# Side-chain replacements in a nanobody designed against SdhE

The target was the FAD assembly factor SdhE from an unclassified *Candidatus* Pelagibacter.

Target sequence: MNEISILKKKIIYIAQHRGIKEMDILLSEFVKKYLDELTSIELNDLYEFLQHNDNNIFDWYNNKISLPSNSITSRLKNFKI

Starting nanobody, numbered sequentially along the chain: QVQLVESGGGLVQAGASLRLSCAASGSTLSNRDYIMGWYRQAPGKQRELVAAIFMAPVLTNYADSVKGRFTISRDRAKNMVYLQMNSLKPEDTAVYYCNFENVRQPRQPQSWGQGTQVTVSS

Predicted structure:
């Protein structure tokens, strides 16, 4: 599917181009493991979540702040390298 | 705001080649977070993705119907994107639109050119 294929490439692109090395590693490894099993809803939700800046995602992952939940956030929060 | 101008369309015979060009203007390139590409729309059909190119690192995406025949490329210095179309078939007949999307701003409207007609006669 061309629409799903380009969405996956957008997700890979934005996961790999982070400003914090820890986020680059975490998000790239999450994408490597799960990207091909996600539904279209989960892919869209992941893409939207990845629009948060690195500091916010980092602080959210470490329980310092809250961010809105969606279909992917629990799995990402619990993901360990 | 990005403006896009396509060129290079025309009428050709099946088996021929064409090269489409898209000139982008406007300031968007400091962080390299954008995609340019080509969509096409035949009469009575929905607009479909033909090819897309990410800026850095360079990644390409092609519709299955054009793989091996079409090549998307870019000239970053000139803000140009090209679509080399080889082995053209009548089913490639469509209006071809250049497209720009910021990957970091998915809620913003994509930018579209006015379109260039490609007609492939048998």
């Amino acid at each position: 599917m061309n629409e799903i294929s380009i969405l996956k490439k957008k997700i890979i692109y934005i996961a790999q181009h982070r400003g914090i090395k820890e986020m680059d590693i975490l998000l790239s490894e999450f994408v490597k493991k799960y990207l091909d099993e996600l539904t279209s809803i989960e892919l869209n939700d992941l893409y939207e979540f990845l629009q948060h800046n690195d500091n916010n995602i980092f602080d959210w992952y470490n329980n310092k702040i809250s961010l809105p939940s969606n279909s992917i956030t629990s799995r990402l929060k619990n993901f360990k390298i | 705001q990005v403006q896009l101008v396509e060129s290079g369309g025309g009428l050709v015979q099946a088996g021929a080649s064409l090269r489409l060009s898209c000139a982008a203007s406007g300031s968007t390139l400091s962080n390299r977070d954008y995609i340019m590409g080509w969509y096409r729309q035949a009469p009575g059909k929905q607009r479909e993705l033909v090819a897309a190119i990410f800026m850095a690192p360079v990644l390409t995406n092609y519709a299955d119907s054009v793989k091996g025949r079409f090549t998307i490329s870019r000239d970053r210095a000139k803000n140009m994107v090209y679509l080399q179309m080889n082995s053209l078939k009548p089913e490639d007949t469509a209006v071809y639109y250049c497209n720009f999307e910021n990957v970091r701003q998915p809620r913003q409207p994509q930018s579209w050119g006015q379109g260039t007609q490609v007609t492939v006669s048998s």

All structures and effects of sequence changes described here were predicted computationally rather than measured.

## 1. Leu59Met

Leu59Met, in CDR2, strengthened the modelled interaction and became the parent sequence. The starting nanobody could not be placed reliably on the target, whereas Met59 lay against SdhE's helical Tyr13. A flexible, unbranched side chain may fit this aromatic surface more easily than leucine.

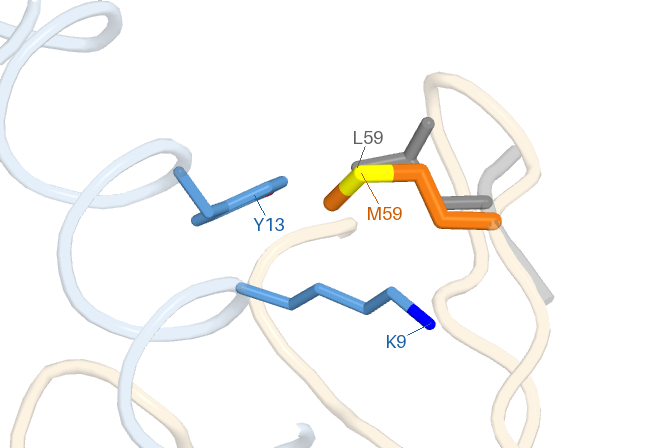
Leu59Met near target Lys9 and Tyr13, with the old side chain gray, the new one orange and target residues blue. Each close-up shows one of several predicted models, with close polar atoms joined by dashes; only those that persist from model to model count as bonds in the text.

## 2. Asn61Ser

The CDR2 replacement Asn61Ser was predicted to be deleterious and was dropped. Asn61 had hydrogen-bonded to target Ser5 and Lys9 and rested against Ile6. Serine kept only packing with Lys9, probably being too short to bridge the polar partners.

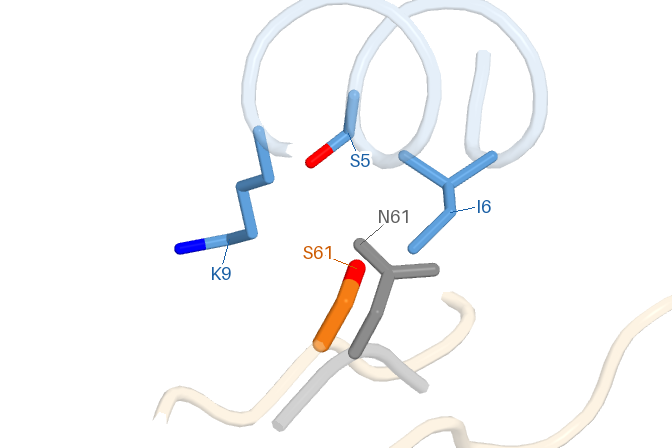
Asn61Ser near target Ser5, Ile6 and Lys9.

## 3. Pro57Ser

Pro57Ser, in CDR2, was predicted to boost binding and was carried forward. Serine lost proline's steady contact with target Tyr13, but binder Ala56 now met that ring and Met59 reached target Lys9. Removing the rigid proline may have let the loop settle more closely.

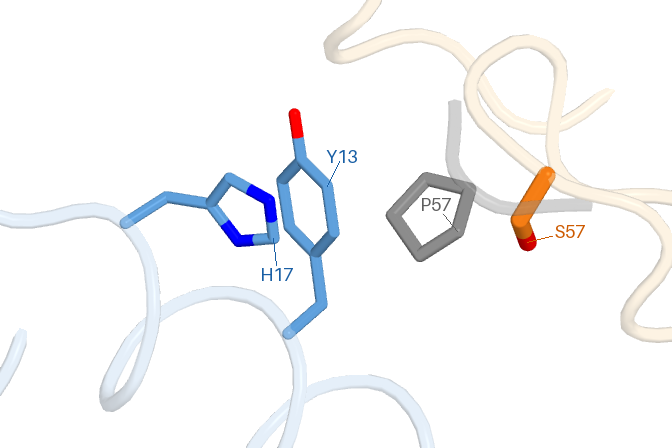
Pro57Ser near target Tyr13 and His17.

## 4. Gln105Arg

Gln105Arg, in CDR3, was predicted to be neutral, so the parent sequence stood. Both side chains merely grazed target Gln51, and the added charge found no evident partner.

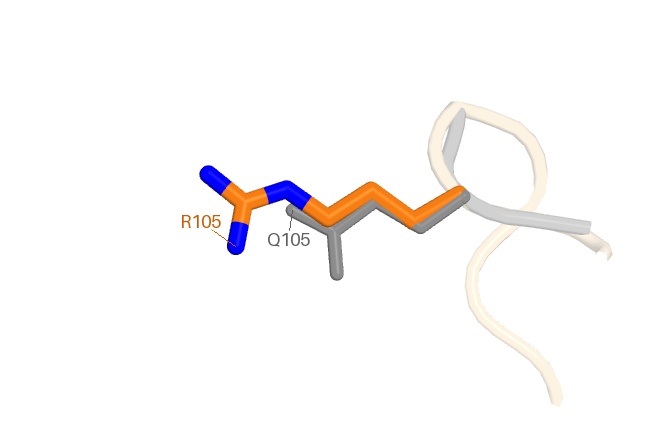
Gln105Arg, with no target residue near enough to be drawn.

## 5. Arg104Tyr

With Arg104Tyr in CDR3, the modelled interaction stayed about the same, and the replacement was not kept. Arginine had lain against target Ile14 and hydrogen-bonded to the His17 backbone, although close to the similarly charged Arg18. Tyrosine contacted Tyr13 and Ile14 and formed a backbone hydrogen bond with Tyr47. Neighbouring binder residues gained some contacts but lost others, including those with target Gln51, suggesting an even exchange.

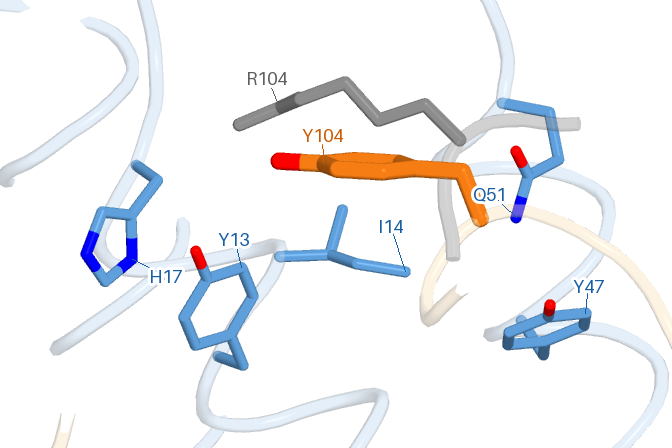
Arg104Tyr near target Tyr13, Ile14, His17, Tyr47 and Gln51.

## 6. Arg107Lys

Arg107Lys, in CDR3, left predicted binding essentially unchanged and was not adopted. Arginine's salt bridge with target Glu48 gave way to a glancing contact, suggesting that the bridge contributed little.

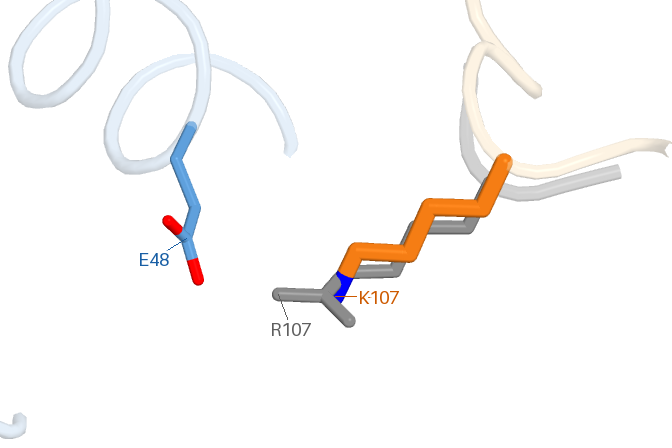
Arg107Lys near target Glu48.

## 7. Arg32Ile and Val103Leu

The candidate combining Arg32Ile in CDR1 with Val103Leu in CDR3 was expected to be a weaker binder and was set aside. Position 32 lost its backbone hydrogen bond with target Tyr13. Val103 had nestled among target Tyr13, Ile14 and Tyr47, making backbone hydrogen bonds with Tyr47 and Gln51; leucine retained only the Tyr13 contact. The longer side chain may have displaced the loop, but neither replacement was tested alone.

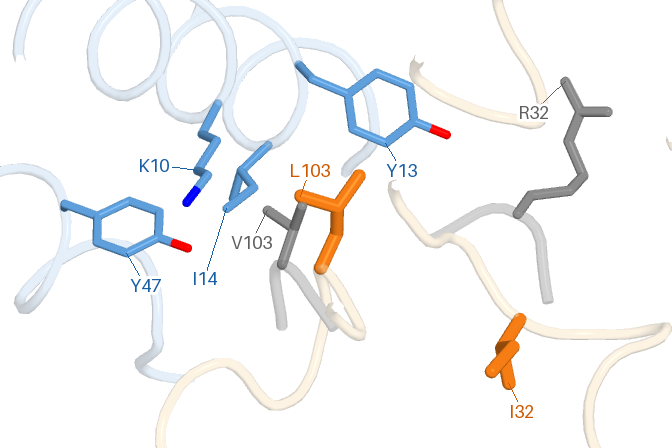
Val103Leu and Arg32Ile near target Lys10, Tyr13, Ile14 and Tyr47.

## 8. Arg104Ser

Arg104Ser was predicted to diminish binding and was discarded. Serine only brushed target Ile14 and Gln51 and lost the hydrogen bond to His17, while binder Ala56 left Tyr13. Since tyrosine had been tolerated, this position appeared to need bulk more than positive charge.

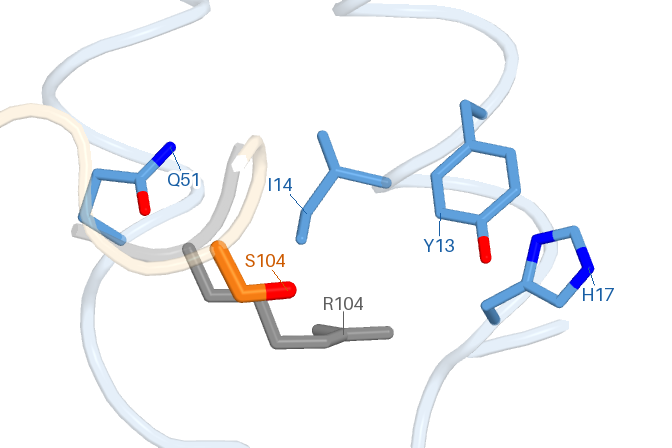
Arg104Ser near target Tyr13, Ile14, His17 and Gln51.

## 9. Ala56Gly and Gln105Arg

Together, Ala56Gly in CDR2 and Gln105Arg strengthened the modelled interaction, and both entered the parent sequence. Glycine only skimmed target Tyr13, where alanine had packed, and nearby His17, but binder Met59 gained contact with target Ile12. Arg105 remained marginal at Gln51. Because Gln105Arg alone had been neutral, glycine was the likelier contributor, perhaps by freeing CDR2 to adjust, although a joint effect remained possible.

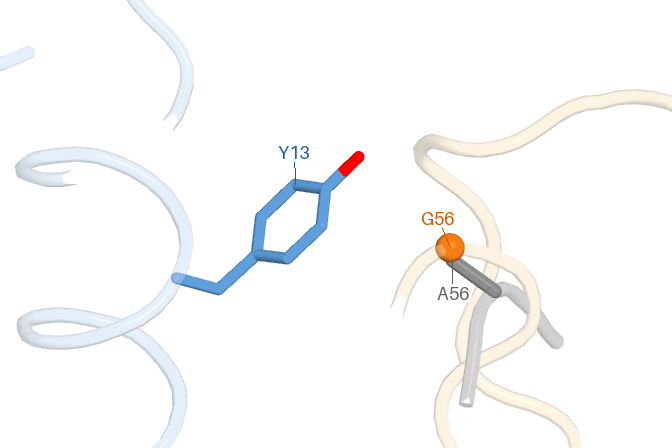
Ala56Gly near target Tyr13.

## 10. Arg32Asp

Arg32Asp was predicted to be deleterious and was not retained. The backbone hydrogen bond with target Tyr13 disappeared, as did that between binder Val103 and target Gln51, although binder Asp33 now leaned on Tyr13. Arginine may have acted indirectly, by supporting the arrangement of the loops.

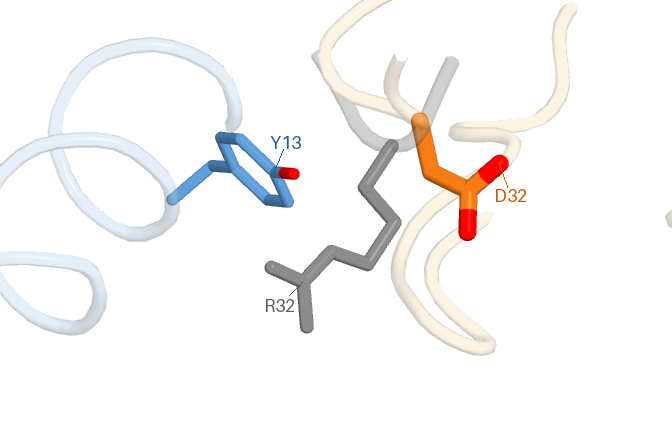
Arg32Asp near target Tyr13.

## 11. Glu101Lys

Glu101Lys, in CDR3, made the modelled interaction much weaker and was rejected. Glutamate had formed a salt bridge with target Lys10; with lysine, no reliable binding arrangement emerged. The charge reversal probably turned attraction into repulsion against this lysine-rich helix.

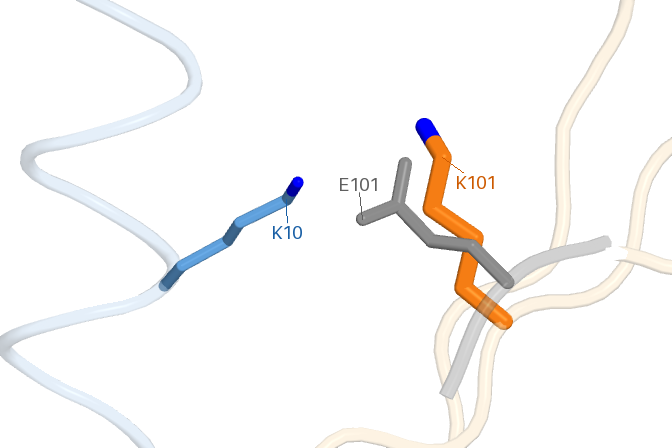
Glu101Lys near target Lys10.

## 12. Ile35Met

The Ile35Met candidate, altered in CDR1, was expected to be a weaker binder and was dropped. Methionine kept isoleucine's contact with target Lys10 and also reached Ile6, while binder Arg105 gained a salt bridge with target Glu48. However, binder Phe54 lost target Ile6, Val103 its bond to Gln51, and Pro106 its contact with Tyr47. The longer side chain may have shifted the surrounding fit.

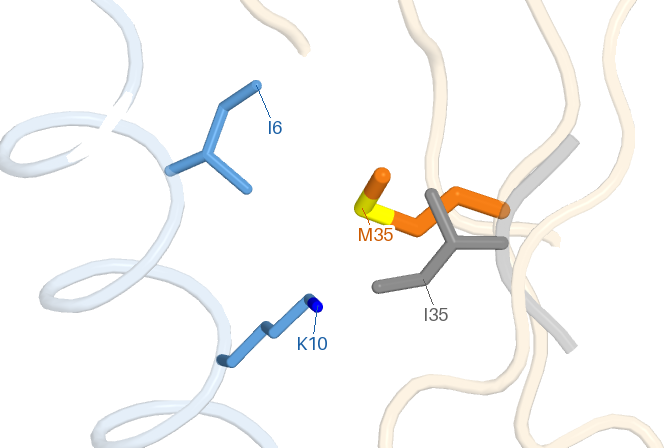
Ile35Met near target Ile6 and Lys10.

## 13. Arg32Asp and Asn61Ser

Pairing Arg32Asp with Asn61Ser was predicted to diminish binding sharply, and the parent sequence was kept. Position 32 again lost its bond to target Tyr13, and position 61 its bonds to Ser5 and Lys9. Binder Phe54 also parted from target Ile6. Each replacement had been unfavorable alone, and their costs appeared to accumulate.

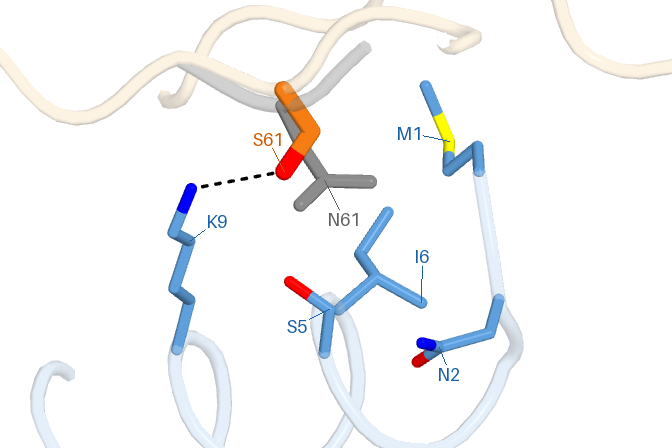
Asn61Ser near target Met1, Asn2, Ser5, Ile6 and Lys9.

## 14. Ile35Trp

Ile35Trp was predicted to be strongly deleterious and was discarded. Isoleucine had sat against target Lys10, but the tryptophan candidate could not be positioned reliably. Together with the methionine result, this suggested little room for a longer or bulkier side chain.

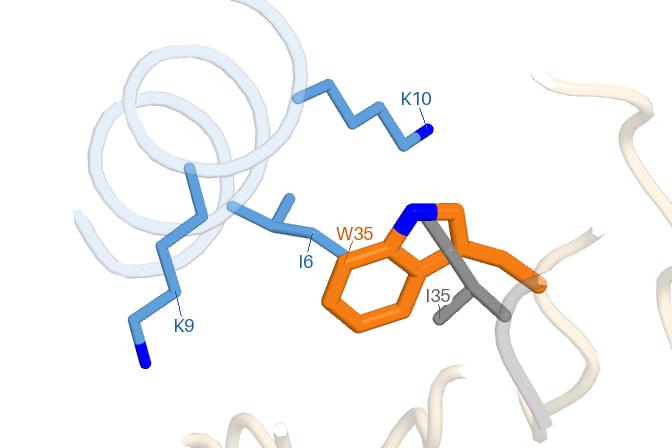
Ile35Trp near target Ile6, Lys9 and Lys10.

## 15. Pro106Tyr

The modelled interaction weakened with Pro106Tyr in CDR3, which was not carried forward. Proline had rested on target Tyr47 and Gln51, whereas tyrosine met only Tyr47. Binder Val103 also lost its bond to Gln51, and Phe54 its contact with target Ile6. Proline's compact ring may have held CDR3 in a shape suited to this helix.

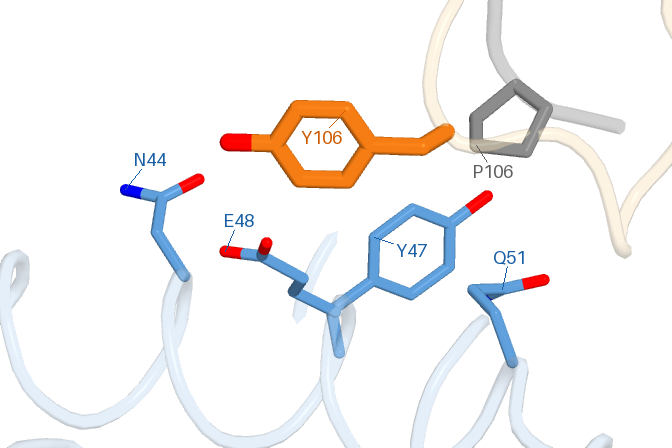
Pro106Tyr near target Asn44, Tyr47, Glu48 and Gln51.

## 16. Arg104Asp

The Arg104Asp candidate was expected to be a much weaker binder and was rejected. Although a negative charge might have suited target Arg18, aspartate made no lasting contact, and binder Arg105 approached Arg18 instead. Hydrogen bonds from binder Arg32 and Asp33 to target Tyr13 also vanished. Like serine, aspartate was probably too short to cover Ile14, and its charge would suit that nonpolar surface poorly.

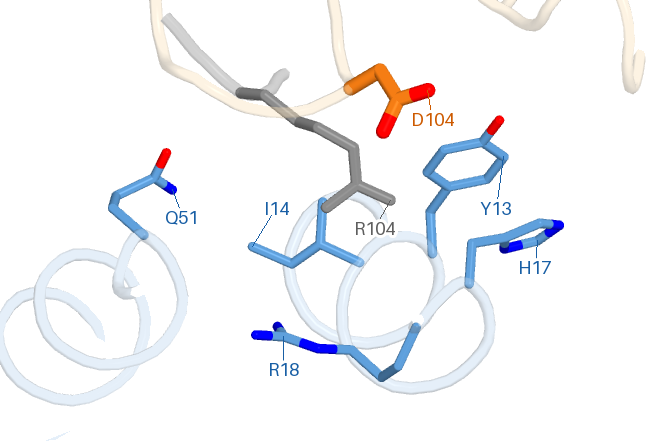
Arg104Asp near target Tyr13, Ile14, His17, Arg18 and Gln51.

## 17. Arg32Asp and Arg104Tyr

Arg32Asp combined with Arg104Tyr was predicted to be neutral, leaving the parent sequence in place. Asp32 again lacked the bond to target Tyr13, while Tyr104 lay against Tyr13 and Ile14 and made a backbone hydrogen bond with Tyr47. Since Arg32Asp alone had been unfavorable, tyrosine appeared to compensate, perhaps by supplying another hold on Tyr13.

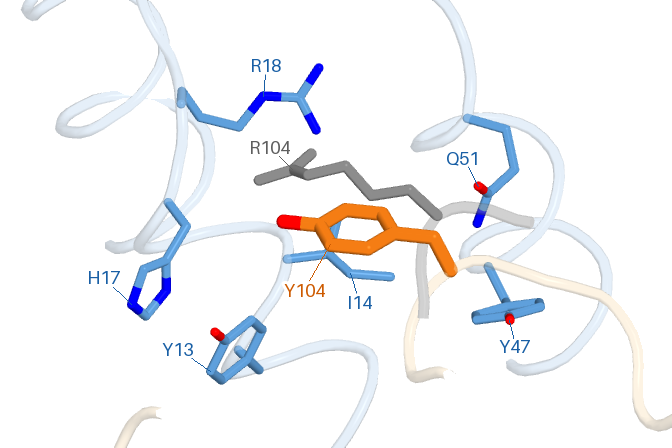
Arg104Tyr near target Tyr13, Ile14, His17, Arg18, Tyr47 and Gln51.

## What the predictions favored

The best design was candidate 9, carrying Ala56Gly, Pro57Ser, Leu59Met and Gln105Arg. It was expected to be a much stronger binder than the starting nanobody, although its interface was predicted with only moderate confidence.

Its sequence was: QVQLVESGGGLVQAGASLRLSCAASGSTLSNRDYIMGWYRQAPGKQRELVAAIFMGSVMTNYADSVKGRFTISRDRAKNMVYLQMNSLKPEDTAVYYCNFENVRRPRQPQSWGQGTQVTVSS

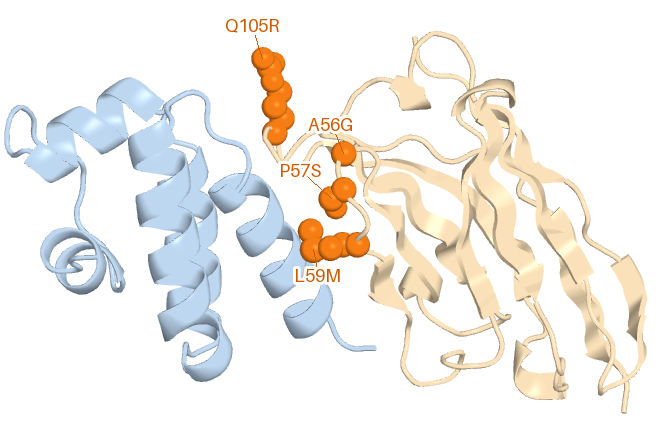
The whole final complex, with the target pale blue, the binder pale orange and side chains differing from the start as orange spheres.

The modelled interface centred on the SdhE helix running through Ser5 to Ile14, where all three binder loops met Tyr13. In CDR2, the predictions favored methionine at 59 against target Lys9, Ile12 and Tyr13, preceded by small, flexible residues at 56 and 57; Ser57 touched Tyr13 in this design. Binder Phe54 covered the same helix but was never varied. Asparagine at 61 supplied hydrogen bonds to target Ser5 and Lys9, and target Lys10 was best served by glutamate at 101 and isoleucine at 35.

In CDR3, the predictions favored a large residue, arginine or tyrosine, at 104 against target Ile14, and proline at 106 against Tyr47 and Gln51. Val103 contacted both helices, although its contribution was not isolated. Arginine was preferred to aspartate at 32, while 105 and 107 tolerated the replacements tried. The changes predicted to be best avoided were a positive charge at 101, a larger side chain at 35, tyrosine at 106, and short side chains at 61 or 104.